Student: The target is a bacterial 4Fe-4S Mo/W bis-MGD-type domain-containing protein.

Target sequence: MEKIITCTVCPRGCEIHVKGQGNVIESITGFFCKRGKTFATDEFILPKRIFTSTVKVESADEPLLPVRSDASIPKDKLFACMEIVRNTMVKAPLAIGDVVIENILGLGCNIVACKSVEKIHQ

Starting nanobody: QVQLVESGGGLVQAGGSLRLSCAASRRELRYQARAWFRQAPGKEREFVAKIGGVGDTTTYGDSVKGRFTISRDKGKNTVYLQMDSLKPEDTAVYYCAAQLNYSRGTRPESFDYWGQGTQVTVSS

Here is the predicted structure of the unmutated complex.
């Protein structure tokens, strides 16, 4: 398997060529720095992304609360995270950064609120 | 307006077993924490067991630890309480409860939805 990975650790945007199978790297070229080499290696073996979505919120003047993961999640787990979030409800009030879902899928990261939501007064 | 329905209560001899079920009608409770409480006549509601939201972390009251097991079937949106080695002291109305915001503890006030309860009677 061969991939061309654009490095995102600095504005250079190096195009890094990675050859390998599974978690074994056979060759890696095109990086400018050690951080770029590490980034491309990690991306080839186990690509990860920040997860973003919304959750239903009760007792608020808005029906949905934007949420995100507080660490990168393996790309192949994002759909499973969406299923959980789609079937989750929280109750106002919530502050930015509050944990909505702890240790999602056992991945060692939380899903947190991206904004504050006040409780309806009445 | 009932969000949680308990079933499986009944009369059983000491040393026997029962399995309680708590079905939730709303899909948004599927990954939320669920708990069992019980209340004997003339006593305050007592925490029995809680299963956490996504991670299924379990917590038990001291009086039932080792004898009761809480579990979940997320596909059926149902939580179970397996009660083994039952004692007359376990006689109570058992209530299922759900807690929306994840880390609010085990006090009854932190639970947002409650079932109507199911009677468990353990004869000596």
């Amino acid at each position: 398997m061969e991939k061309i990975i654009t490095c995102t650790v600095c504005p250079r945007g190096c195009e890094i060529h990675v050859k390998g199978q599974g978690n074994v790297i056979e060759s890696i070229t095109g990086f400018f720095c050690k951080r770029g080499k590490t980034f491309a290696t990690d991306e080839f073996i186990l690509p990860k992304r920040i997860f973003t979505s919304t959750v239903k919120v009760e007792s608020a003047d808005e029906p949905l609360l934007p949420v995100r993961s507080d660490a990168s999640i393996p790309k192949d787990k994002l759909f499973a995270c969406m299923e959980i979030v789609r079937n989750t409800m929280v109750k106002a009030p919530l502050a930015i950064g509050d944990v909505v879902i702890e240790n999602i899928l056992g991945l060692g990261c939380n899903i947190v609120a991206c904004k504050s939501v006040e409780k309806i007064h009445q | 307006q009932v969000q949680l329905v308990e079933s499986g209560g009944g009369l059983v001899q000491a040393g026997g077993s029962l399995r309680l079920s708590c079905a939730a009608s709303r899909r948004e409770l599927r990954y939320q924490a669920r708990a069992w409480f019980r209340q004997a006549p003339g006593k305050e509601r007592e925490f029995v067991a809680k299963i956490g939201g996504v991670g299924d972390t379990t917590t038990y009251g001291d009086s039932v630890k080792g004898r009761f097991t809480i579990s979940r079937d997320k596909g059926k949106n149902t939580v179970y309480l397996q009660m083994d080695s039952l004692k007359p002291e376990d006689t109570a109305v058992y209530y299922c409860a759900a807690q929306l915001n994840y880390s609010r503890g085990t006090r009854p006030e932190s639970f947002d939805y409650w079932g109507q309860g199911t009677q468990v009677t353990v004869s000596s």

The structures and binding effects discussed here may be plausible, but all are computed, not measured.

Numbering each chain sequentially, what does p.Val54Ala do in the binder's CDR2?

Tutor: It ranks about the same, so valine stays. Valine rests against the target's Ile84 and Ile101, while alanine reaches only Ile84. Binder Arg26 also leaves target Met89. Apparently neither lost contact matters much.

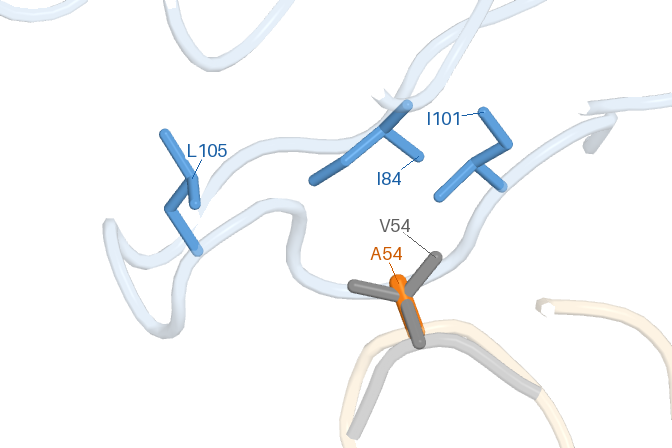
The p.Val54Ala site near target Ile84, Ile101 and Leu105, with the old side chain gray, the new one orange and target residues blue. Each close-up shows one of several predicted models, with close polar atoms joined by dashes; a bond that most other predictions lack is treated as absent in the text.

Student: What about p.Gln32Tyr in CDR1?

Tutor: That mutant ranks far worse. Glutamine hydrogen-bonds to the backbone of Met89, in a target loop. With tyrosine, no reliable binding arrangement is predicted, perhaps because a bulky ring cannot fit there and preserve the bond.

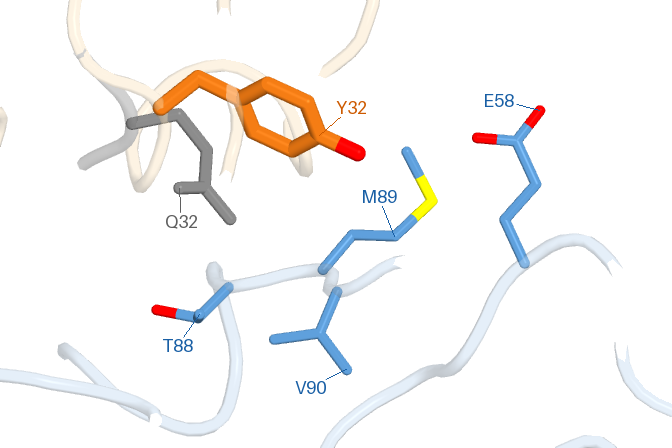
The p.Gln32Tyr mutant laid onto the earlier pose, near target Glu58, Thr88, Met89 and Val90.

Student: And p.Tyr113Phe in CDR3?

Tutor: The ranking hardly moves, and tyrosine stays. Removing the hydroxyl costs a hydrogen bond to target Glu58, but phenylalanine lies against Glu58 and Met89. Binder Glu28 gains a backbone bond with Met89, and Asn101 meets target Val90. These gains may offset the loss.

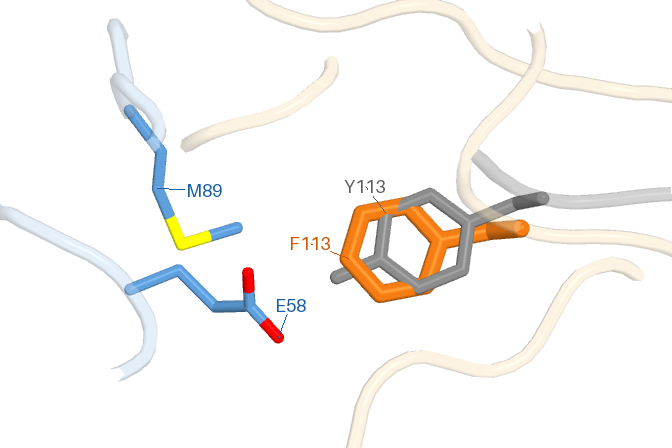
The p.Tyr113Phe site with target Glu58 and Met89.

Student: How does its neighbor fare with p.Asp112Ile?

Tutor: It ranks worse. Aspartate forms a salt bridge with target Lys91, which a hydrocarbon side chain cannot do. The mutant's placement becomes uncertain, suggesting that the charge pair helps position CDR3.

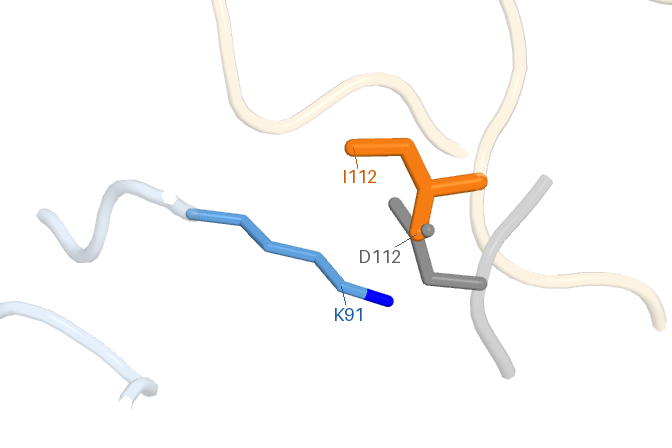
The p.Asp112Ile site with target Lys91.

Student: What happens with p.Asn101Asp, also in CDR3?

Tutor: This one ranks far worse. Asparagine sits against target Lys91 and hydrogen-bonds to its backbone, whereas the mutant has no dependable pose. Aspartate is similar in shape but lacks the amide's hydrogen-bond donor. If the partner is a backbone carbonyl, a negative charge would suit it poorly, even beside a lysine.

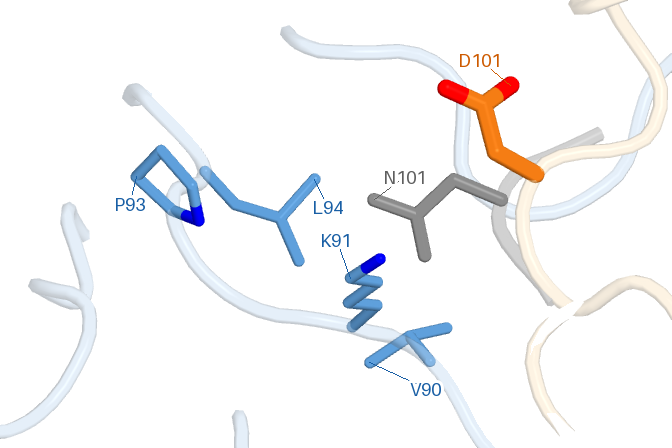
The p.Asn101Asp site with target Val90, Lys91, Pro93 and Leu94.

Student: What of p.Arg104Lys in the same loop?

Tutor: It ranks better and becomes the best design so far. Arginine has no consistent contact with the target, and lysine only grazes target Glu102. Both are positively charged, and so faint a contact doesn't explain the gain.

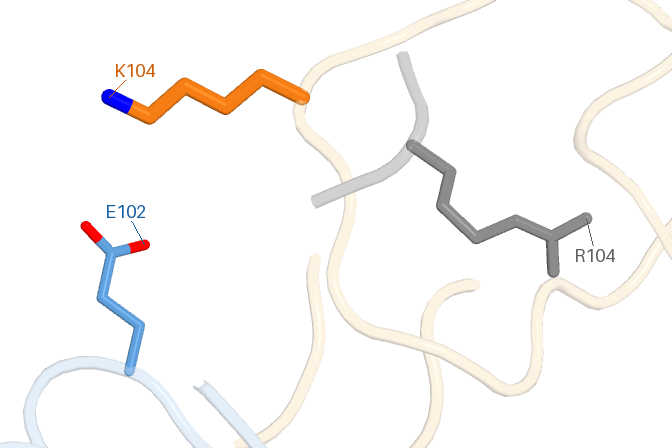
The p.Arg104Lys site near target Glu102, with the old binder laid onto the new pose.

Student: With Lys104 in place, what does p.Val54Gln do?

Tutor: The mutant ranks better, so Gln54 is carried forward too. Valine offers only nonpolar contact with target Ile84 and Ile101. Glutamine lies against Ile104 and hydrogen-bonds to the backbone of Glu102, Asn103 and Leu105. Its longer reach and an amide that both donates and accepts probably suit this stretch of target backbone.

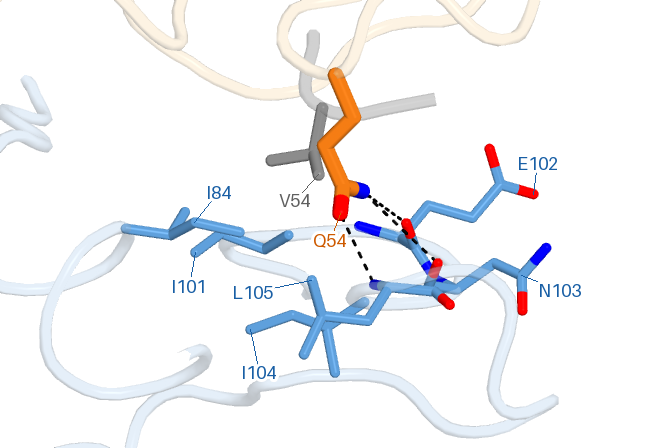
The p.Val54Gln site with target Ile84, Ile101, Glu102, Asn103, Ile104 and Leu105.

Student: How about p.Asn101Gly?

Tutor: It ranks worse than the best design so far. Asparagine's bond and close fit to target Lys91 vanish, leaving glycine just brushing Met89. Glycine may also loosen the loop. Like aspartate, it lacks the side-chain amide, which seems to be what this spot needs.

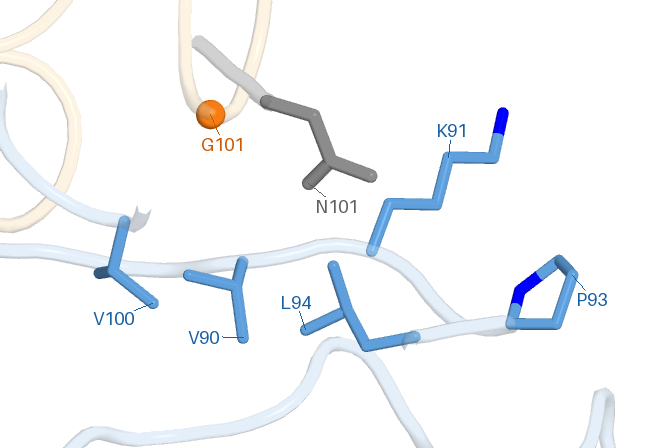
The p.Asn101Gly site with target Val90, Lys91, Pro93, Leu94 and Val100.

Student: And p.Gln32Met?

Tutor: Methionine ranks far worse. Although close to glutamine in size, it cannot reproduce the hydrogen bond to the backbone of target Met89, and the prediction settles on no convincing complex. Bulk alone is therefore unlikely to explain the tyrosine result, since both substitutions remove the amide.

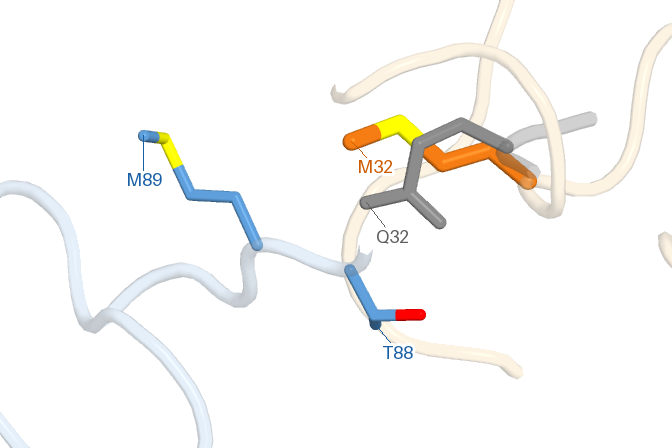
The p.Gln32Met site with target Thr88 and Met89.

Student: Next door in CDR1, what does p.Tyr31Phe do?

Tutor: It ranks far worse. Tyrosine leans on Ile84 and Asn87 of the target's helix, while phenylalanine holds no lasting contact. Binder Arg27 loses its bonds to target Arg86 and Asn87, and Glu28 its salt bridge to Lys56. Binder Leu29 now meets Met89, and Arg30 meets Ile84 and Asn87. The hydroxyl may help set the loop's position, though no hydrogen bond from it to the target is seen.

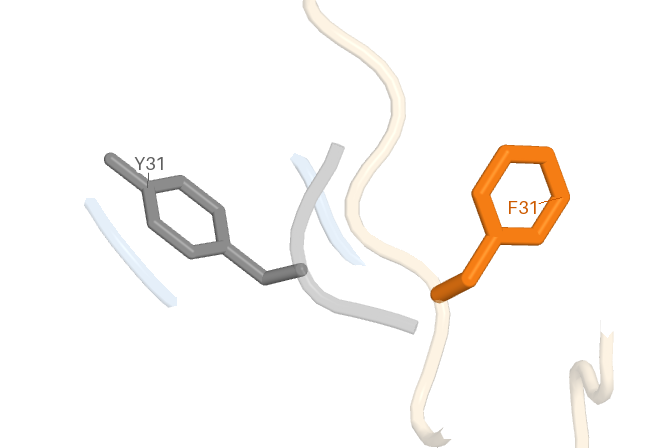
The p.Tyr31Phe site, with the old binder laid onto the new pose and no target residue near enough to draw.

Student: What about p.Leu100Ile in CDR3?

Tutor: The two rank about equally, and leucine is kept. It nestles against target Met89 and Lys91, and isoleucine adds Val90. Binder Leu29 also picks up Met89, and Asn101 picks up Val90. Either hydrophobic shape seems adequate, and extra contacts need not improve a design.

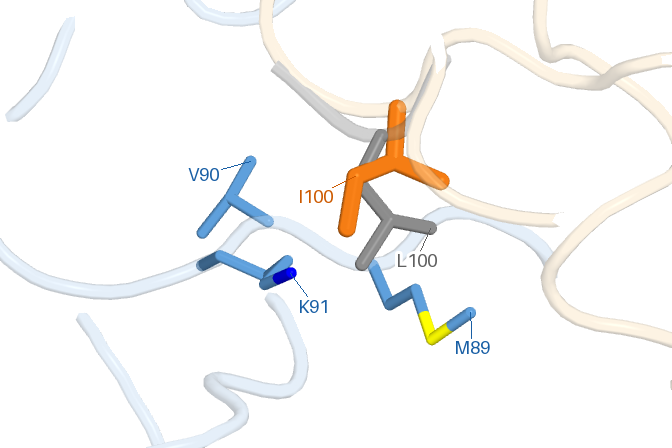
The p.Leu100Ile site with target Met89, Val90 and Lys91.

Student: How does p.Tyr102Arg compare?

Tutor: It ranks worse. Tyrosine lies against target Val99 and Glu102 and hydrogen-bonds to the latter. Arginine touches both and makes a salt bridge with Glu102, while binder Arg26 and Asn101 gain contacts. The contacts don't explain the drop. Possibly an exposed charge pair is worth less than a rigid ring's fit.

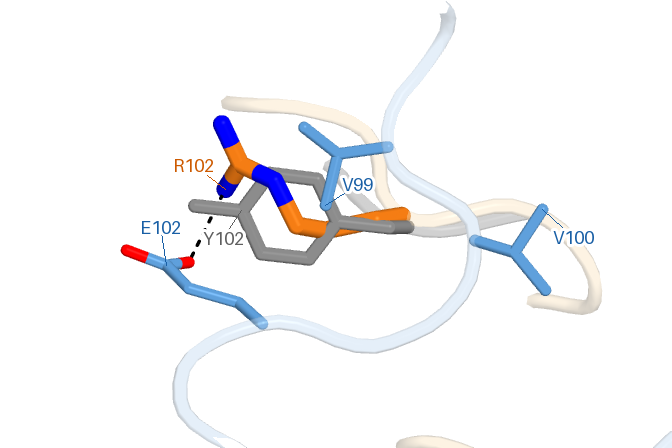
The p.Tyr102Arg site with target Val99, Val100 and Glu102.

Student: Back in CDR2, what comes of p.Gln54Tyr?

Tutor: Tyrosine ranks far worse. It contacts target Ile84 and Leu105 but makes none of glutamine's backbone bonds, and binder Arg27 loses its bond to target Arg86. Considering alanine and valine too, hydrogen bonding appears to count for more here than nonpolar bulk.

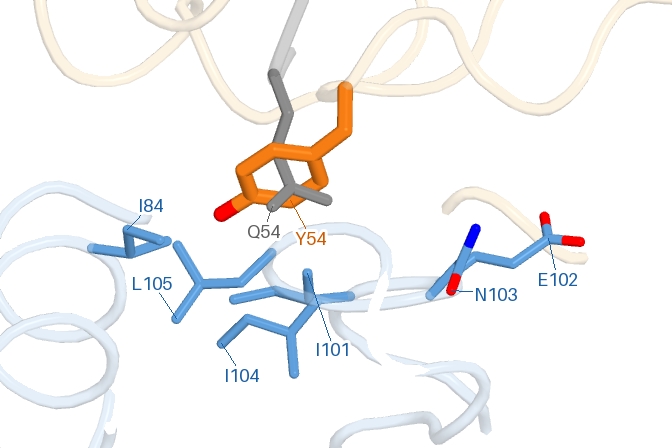
The p.Gln54Tyr site with target Ile84, Ile101, Glu102, Asn103, Ile104 and Leu105.

Student: And p.Arg30Thr in CDR1?

Tutor: The ranking is essentially unchanged, so arginine remains. Its salt bridge to Glu83 on the target's helix gives way to threonine's marginal contact with Asn87. That charge pair looks dispensable.

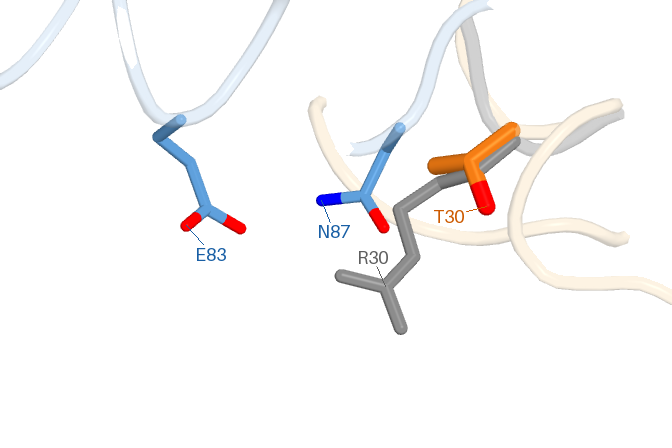
The p.Arg30Thr site with target Glu83 and Asn87.

Student: What does p.Gln32Asn do?

Tutor: It ranks better and is kept. Asparagine preserves the bond to the backbone of target Met89 and also fits against Thr88 and Met89. Binder Arg26 and Leu29 gain contact with Met89, and Glu28 gains a backbone bond with Thr88, although Arg27 loses its bond to target Arg86 and Gln54 its bond to Asn103. Unlike tyrosine or methionine, asparagine retains the amide, and its shorter reach may draw CDR1 closer.

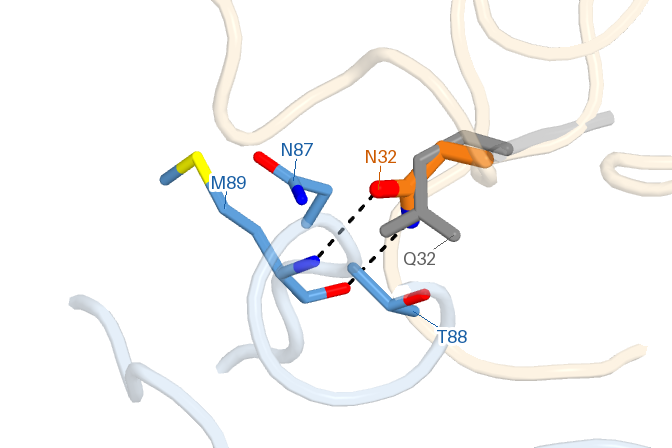
The p.Gln32Asn site with target Asn87, Thr88 and Met89.

Student: Which design is best overall?

Tutor: The one carrying p.Gln32Asn+p.Val54Gln+p.Arg104Lys. It ranks far better than the start, with moderate confidence in its predicted interface.

Final sequence: QVQLVESGGGLVQAGGSLRLSCAASRRELRYNARAWFRQAPGKEREFVAKIGGQGDTTTYGDSVKGRFTISRDKGKNTVYLQMDSLKPEDTAVYYCAAQLNYSKGTRPESFDYWGQGTQVTVSS

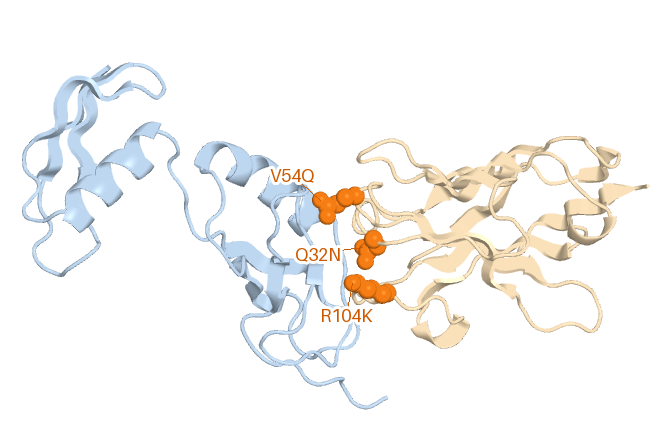
The final complex, with the target pale blue, the binder pale orange and side chains that differ from the start as orange spheres.

Student: So what does this target want from a binder?

Tutor: Above all, the predictions favor amides that hydrogen-bond to its backbone: binder Asn32 to target Met89, Asn101 to Lys91, and Gln54 to Glu102 and Leu105. Around these, they favor Tyr31 against the helix, Tyr102 against target Val99 and Glu102, and an acidic residue at 112 facing Lys91. Binder position 100 accepts leucine or isoleucine, and lysine is preferred over arginine at 104 for unclear reasons. Positions 30 and 113 tolerate the substitutions tried.

They disfavor replacing those amides, whether with tyrosine at 32 or 54, methionine at 32, or aspartate or glycine at 101. They also argue against removing Tyr31's hydroxyl, putting isoleucine at 112, or trading Tyr102's ring for arginine, even though that adds a salt bridge.